# Reading an antibody interface on a DUF2141 protein

The target is a DUF2141 domain-containing protein from Paraglaciecola, and the sequence used here may represent a single domain of it.

Target sequence: MSNHCFSADLELTFTTKYPKAGELHIQLFNLGIPIEGKYEWQNIQAISSHAFTMTAARNDSTFTLKNIAPRSLCLRAFLDLNANQVLDKSAMGLPKEPVGLANNPALMFGEPSPDKACFEIQEKDNRQDIALREKKPKKSSYTNPR

The site consists mostly of loops, with small contributions from strands and a helical segment. The binder is an antibody Fv, made of heavy and light variable domains.

Starting sequences: VH: QVQLQESGPGLVAPSQSLSITCTVSGFSLTDYIVNWVRQPPGKGLEWLGMINIDDDTGYNSALKSRLSISKDNSKSQVFLKMNSLHTDDTARYYCARMKGNTLDYWGQGTTVTVSS VL: DIVLTQSPASLSASVGETVTITCRASGNIGFSLAWYQQKQGKSPQLLVYYAKYLKDGVPSRFSGSGSGTQYSLKINSLQPDDFGSYYCQHRDDRLTFGGGTKLEIK

Computed backbone of the complex, before any changes:
Amino acid sequence: MSNHCFSADLELTFTTKYPKAGELHIQLFNLGIPIEGKYEWQNIQAISSHAFTMTAARNDSTFTLKNIAPRSLCLRAFLDLNANQVLDKSAMGLPKEPVGLANNPALMFGEPSPDKACFEIQEKDNRQDIALREKKPKKSSYTNPR
Amino acid sequence: QVQLQESGPGLVAPSQSLSITCTVSGFSLTDYIVNWVRQPPGKGLEWLGMINIDDDTGYNSALKSRLSISKDNSKSQVFLKMNSLHTDDTARYYCARMKGNTLDYWGQGTTVTVSS
Amino acid sequence: DIVLTQSPASLSASVGETVTITCRASGNIGFSLAWYQQKQGKSPQLLVYYAKYLKDGVPSRFSGSGSGTQYSLKINSLQPDDFGSYYCQHRDDRLTFGGGTKLEIK
């Protein structure tokens, strides 16, 4: 992208079914050219990362990212529950922590490819409503007294 | 060279079952997802389902109760079975290899006619 | 589930003309859209992936564009071999095809 005449705000609303406290990490990427006909998150260029505190008191939270250049962006977010600042995944490639993607693409056999999670930044009115999707707690982490 | 070829029964009576075999070459079924797509005469493409490298399957929700997809990696074959056939199931049936999110190679298709 | 709506359903054009066909998605699908060509009596063939990249061997007179919910396939300088049907496609946990566009000579 050449020099731009504007920068814009991006308003992000995250919703959860099972609210939890943690650090919400929002990652922005440039999609670039596919490698061998495929897009993979590890192979696309990160632009920026943003962090916000989420609390367990609400099922939704709204954050604004400022000074975003007019371009195509891809967005992935995760709620860091164990302070490792890295998206944890199961052996099947499913996220261990709540994860959200722009456009809320369906999950199937792991994380959707980045091309599904991209949008254009306009001069104004940039909004994404993103569902954080969570792996339900295993039964063993869910105990009755005795 | 990547090739897929469908083999099916041709003519089948209503209420019976359809079985089609897709034989692939030039790639391994442990590396690529294979999809089934059909096309009724004069109509568009309808996705039927897919089978992943680990044998997980996904199906068209409207047809899910009648469909079964399986494979044999050692024989390089993918199998489509459809039960309780109707005349509306008359179509050309294709198997196709998935790369990324697209179907980059298709078989020639096999025509199945459901008629009494 | 994402629904893809193609328009027009059919069109007639002459050799040498430029045509554009469109695909609209019922929700935002980013750049995750493909185009296929199906010549009369043949299997579909991939033309465009990720909205704008041509499969190897596809002539440069084809171009794909769009993102979000609106996508176009443009064919410059139509050749006799270009007549047939065109389909857009998206994948999430399932594959969805558009209804198709039949491109007929004259």

Numbering runs sequentially along each chain, and binder residues are labelled heavy or light. At the outset, the light chain makes most of the contacts. Its CDR-L1 lies against target N103, D115 and C118, its CDR-L2 covers the loop from target P34 to Y39, and its CDR-L3 reaches target A106, M108 and K116.

All structures here are computed, and the effect of each substitution is inferred from a prediction, with nothing measured. Each variant is compared with the parent sequence, meaning the best design up to that point.

## Around target D115 and K116

The first substitution is heavy N101K, in CDR-H3, where the asparagine hydrogen-bonds to target S113 and K116. With N101K in place, the binder appears to fall far short of the parent sequence in predicted binding. The variant has no reliable placement on the target, so its contacts cannot be read. A likely reason is that lysine brings a long, positive side chain up against target K116, where a short, neutral amide could accept a hydrogen bond. The asparagine stays.

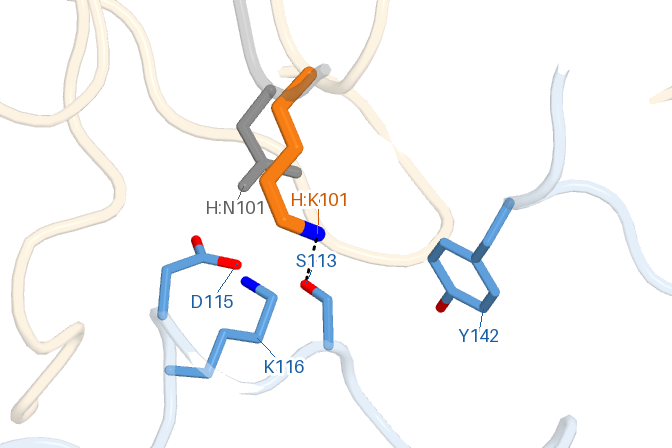
Heavy N101K beside target S113, D115, K116 and Y142, with the old side chain in gray, the new one in orange and target residues in blue. These views use one predicted model apiece and draw its polar contacts as dashes; the description keeps to bonds found in a majority of the models.

The next variant pairs heavy D56Y with light S32R. Heavy D56 only grazes target F109, while light S32 hydrogen-bonds to target D115 and packs against both it and K116. By the model's reckoning, this variant is a much weaker binder than the parent sequence, and it is set aside. No dependable pose emerges. Arginine might seem a natural partner for target D115, but it probably needs more room than serine leaves, and target K116 is adjacent. The tyrosine could also be responsible.

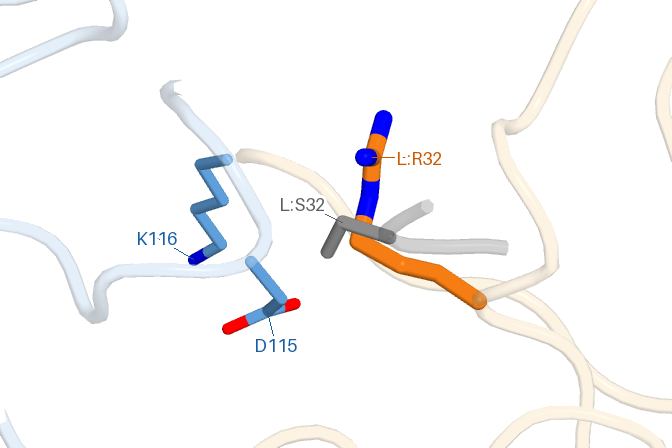
Light S32R with target D115 and K116.

Light S32D changes the same serine alone, replacing the hydroxyl that bonds to target D115 with a carboxylate. The variant's predicted affinity for the target drops sharply, and its docking is again uncertain. Aspartate cannot ordinarily donate a hydrogen bond, and it would repel target D115. Together, the two variants suggest that this position suits a small, neutral donor better than either charge. Serine is retained.

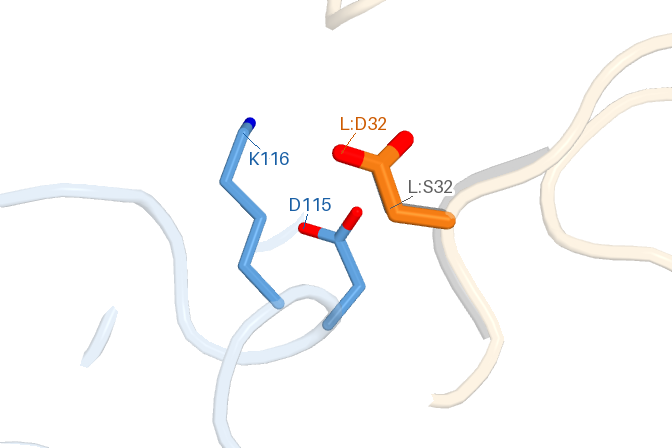
Light S32D, laid onto the parent's pose, with target D115 and K116.

## CDR-H2 and the light-chain contacts

Heavy N52W comes together with light Y49G. Heavy N52 brushes target F109, and light Y49, a framework residue, lightly touches target P34 and G37. Swapped into the parent sequence, the pair severely impairs predicted binding and is discarded. The model finds no convincing arrangement of the complex. Tryptophan may crowd its surroundings, or removing the tyrosine ring may leave CDR-L2 poorly supported, and this variant cannot separate the two.

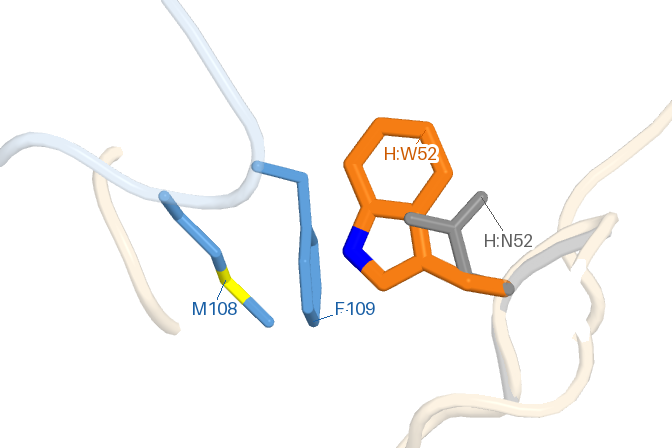
Heavy N52W, laid onto the parent's pose, with target M108 and F109.

Light R91L alters a CDR-L3 residue whose backbone hydrogen-bonds to target K116. What R91L produces is much weaker predicted binding, with no trustworthy pose, so arginine remains. Leucine has the same backbone groups, which means the original contact does not explain the loss. Perhaps the arginine side chain helps hold the loop in the shape that presents its backbone to the target.

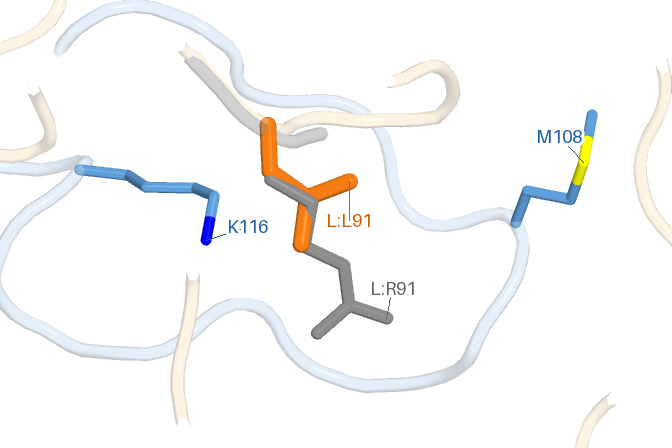
Light R91L with target M108 and K116.

Heavy D54E is combined with light Y53W. Heavy D54 has no consistent contact with the target, and light Y53 packs against target P34. If both substitutions are applied, binding is expected to go up, and this variant becomes the parent sequence.

Light W53 keeps the contact with target P34, extends it to I33 and hydrogen-bonds to target Y39. Heavy E54 merely skims target S140. Elsewhere, heavy N101 loses its hydrogen bond to target K116, and light D92 no longer packs on target A106. The indole plausibly helps by covering more of a nonpolar patch while offering an NH donor, although neither substitution is tested alone.

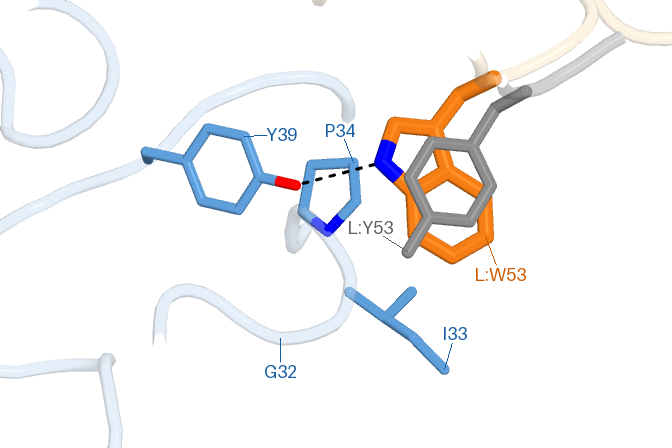
Light Y53W with target G32, I33, P34 and Y39.

## CDR-H1 and CDR-L2

The next pair is heavy Y32W and light Y50E. Heavy Y32 rests against target R146. Light Y50 packs on target P34, K38, Y39 and D115, and hydrogen-bonds to the backbone of target G37. With these substitutions in place, the binder is predicted to underperform the parent sequence by a wide margin, and neither is kept.

Heavy W32 makes no lasting target contact. Light E50 retains only target Y39 and D115, placing its negative charge close to that aspartate. Heavy N101 regains its bond to target K116, evidently without compensating. Lost aromatic packing and charge repulsion are a reasonable explanation, though the heavy-chain change may contribute.

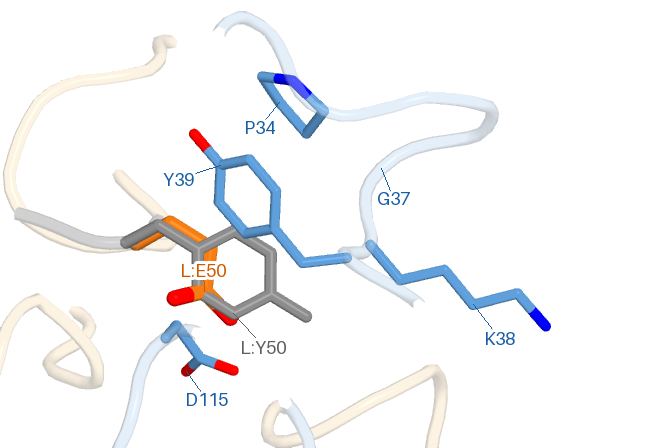
Light Y50E with target P34, G37, K38, Y39 and D115.

Heavy D31Q removes the charge from a residue that packs against target R146 and forms a salt bridge with it. By the model's reckoning, the variant is about as good a binder as the parent sequence, which stays unchanged. The pose shifts, and glutamine has no steady target partner. The salt bridge therefore seems to be worth little, perhaps because target R146 is the last residue of the chain and likely to be mobile and solvated.

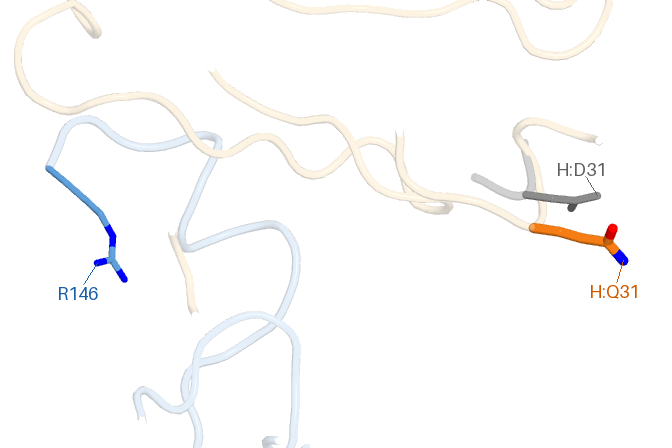
Heavy D31Q with target R146.

Heavy I33M replaces a branched side chain that makes only glancing contact with target S141 and Y142. The variant's computed affinity increases, and I33M is carried forward. Methionine itself has no persistent contact with the target, so direct packing does not explain the gain. The pose shifts, however, and heavy K99 gains a hydrogen bond to the backbone of target E36. The more flexible side chain may let the Fv settle differently.

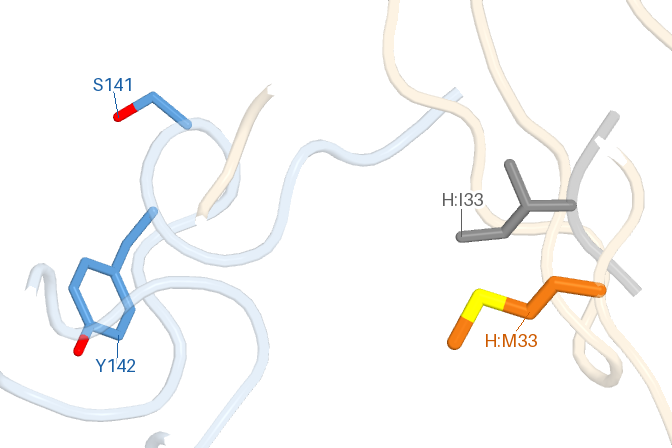
Heavy I33M with target S141 and Y142.

## The light-chain loops near target N103

Light G30K is paired with light Y50L. The glycine, in CDR-L1, lies just within reach of target N103, D115, K116 and C118, while the tyrosine still spans the target P34 loop and D115. Introduced into the parent sequence, the pair greatly reduces predicted binding and is dropped. The complex has no well-defined pose. Lysine may not fit where glycine sits, and leucine lacks both the flat ring and the hydroxyl of tyrosine, so either could be the cause.

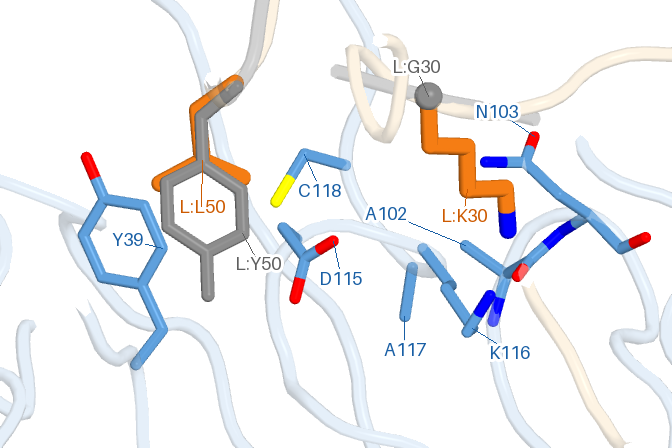
Light Y50L and light G30K, laid onto the parent's pose, with target Y39, A102, N103, D115, K116, A117 and C118.

Light G30F changes that glycine alone, putting an aromatic ring at its light contact with target N103, D115, K116 and C118. What G30F produces is far weaker modelled binding, and the glycine stays. The variant cannot be placed with confidence. Sparse contacts need not mean spare room: glycine may be what allows CDR-L1 to approach so closely.

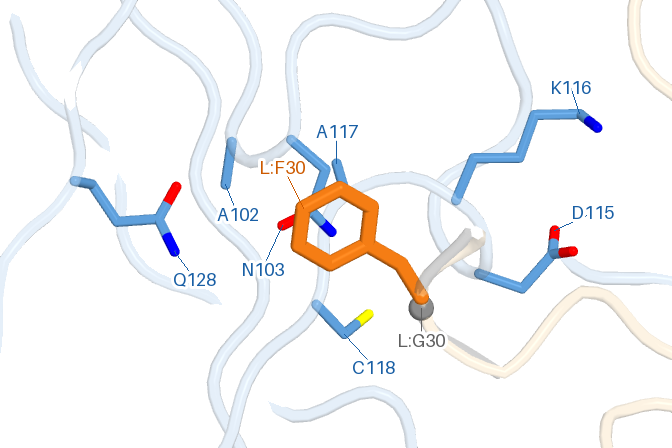
Light G30F, laid onto the parent's pose, with target A102, N103, D115, K116, A117, C118 and Q128.

Light G30Y offers the same target neighbours a ring with a hydroxyl. If it is applied, binding is predicted to go down steeply, and once more no settled pose appears. Every replacement tried here is bulky, so crowding fits all the results, as does a need for glycine's backbone flexibility. The parent sequence is unchanged.

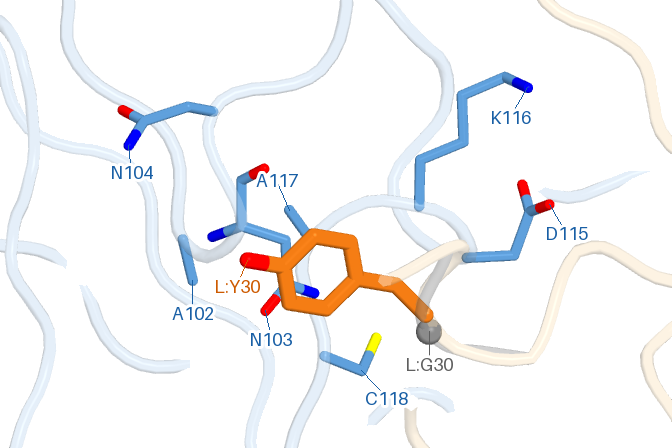
Light G30Y, laid onto the parent's pose, with target A102, N103, N104, D115, K116, A117 and C118.

Light D92Y enlarges a CDR-L3 residue that now only brushes target A106 and K116. With D92Y in place, the binder appears much weaker than the parent sequence in the model, and the aspartate is kept.

Yet the tyrosine packs on target N104 and P105, hydrogen-bonds to the backbone of N104, and bonds through its own backbone to target K116. Heavy M50 also gains packing on target F109, and light Y49 on target G37. Against this, light S32 loses a hydrogen bond it makes to target K116 in the parent, and light R91 comes close to that like-charged lysine. The disturbance around target K116, along with the loss of a nearby negative charge, probably outweighs the added contacts.

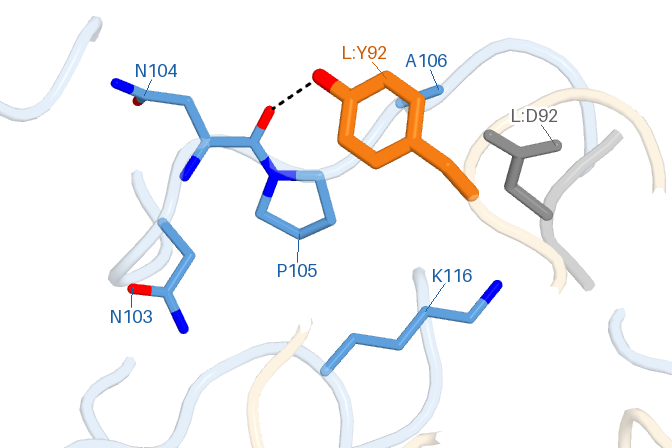
Light D92Y with target N103, N104, P105, A106 and K116.

## CDR-H3 and neighbouring loops

Heavy K99L replaces the lysine that hydrogen-bonds to the backbone of target E36. By the model's reckoning, the variant is a stronger binder, and it becomes the parent sequence. The pose shifts, and leucine packs against target G37 and K38. A nonpolar side chain can lie against the glycine and the lysine's hydrocarbon stem without bringing a second positive charge, which may be worth more than the lost bond.

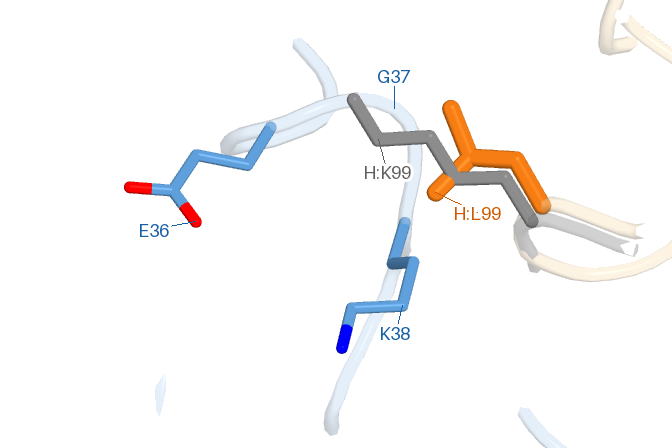
Heavy K99L with target E36, G37 and K38.

Heavy L99V is combined with light Y50K. The leucine covers target G37 and K38, and the tyrosine touches those same residues along with target P34, Y39 and D115. Predicted affinity decreases drastically, and both substitutions are rejected. No credible pose remains. Valine may be too short to reach the loop, while lysine gives up the ring and could be repelled by target K38. Every variant lacking light Y50 fares badly, although each also carries another substitution.

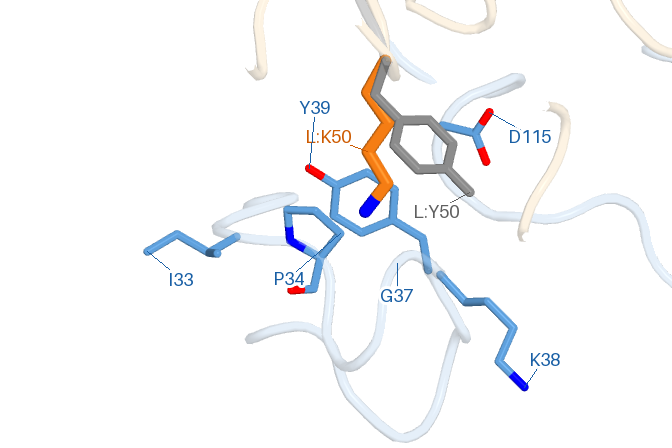
Light Y50K, laid onto the parent's pose, with target I33, P34, G37, K38, Y39 and D115.

Heavy D31S changes an aspartate that, in the current pose, has no regular contact with the target. Swapped into the parent sequence, it leaves predicted binding essentially unaltered and is not adopted. Serine makes no steady contact either. As with glutamine earlier, the position seems to contribute little to the interface.

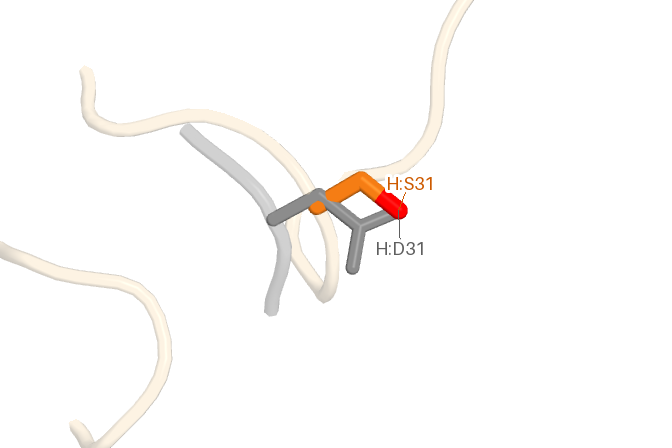
Heavy D31S, with no target residue close enough to be drawn.

## What the target wants from a binder

The best design carries heavy I33M, D54E and K99L, together with light Y53W. It is predicted to bind far better than the starting design, and its interface is modelled with confidence.

Final sequences: VH: QVQLQESGPGLVAPSQSLSITCTVSGFSLTDYMVNWVRQPPGKGLEWLGMINIEDDTGYNSALKSRLSISKDNSKSQVFLKMNSLHTDDTARYYCARMLGNTLDYWGQGTTVTVSS VL: DIVLTQSPASLSASVGETVTITCRASGNIGFSLAWYQQKQGKSPQLLVYYAKWLKDGVPSRFSGSGSGTQYSLKINSLQPDDFGSYYCQHRDDRLTFGGGTKLEIK

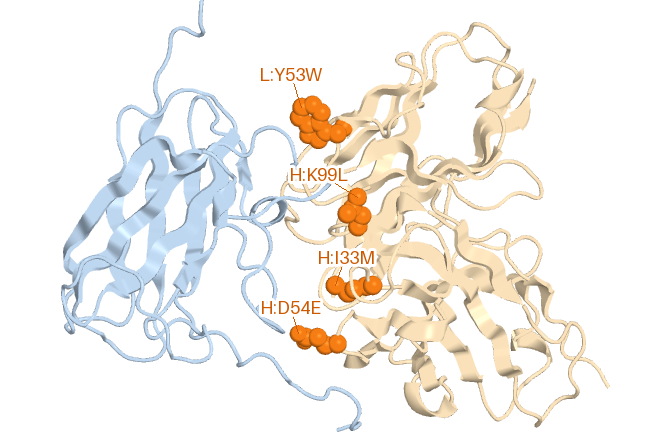
The whole final complex, with the target in pale blue, the binder in pale orange and the side chains that differ from the start as orange spheres.

The predictions favor aromatic and nonpolar cover for the target loop from I33 to Y39. Light Y49, Y50 and W53 supply the rings, the latter two adding hydrogen bonds, and heavy L99 supplies an aliphatic surface against target G37 and K38. Methionine is favored at heavy 33, apparently for an indirect reason.

Around target D115 and K116, they favor small, neutral hydrogen-bonding side chains: light S32, and heavy N101, which now bonds to target S113 and D115. Light G30, R91 and D92 are best retained. Light N28 against target N103 and light F31 against target L31, S72 and C118 persist from start to finish, but are never varied. Heavy 31 tolerates both neutral polar replacements tried.

The changes to avoid, on these predictions, are bulk at light 30 or 92, charge at light 32, lysine at heavy 101, leucine at light 91 and, probably, loss of the tyrosine at light 50.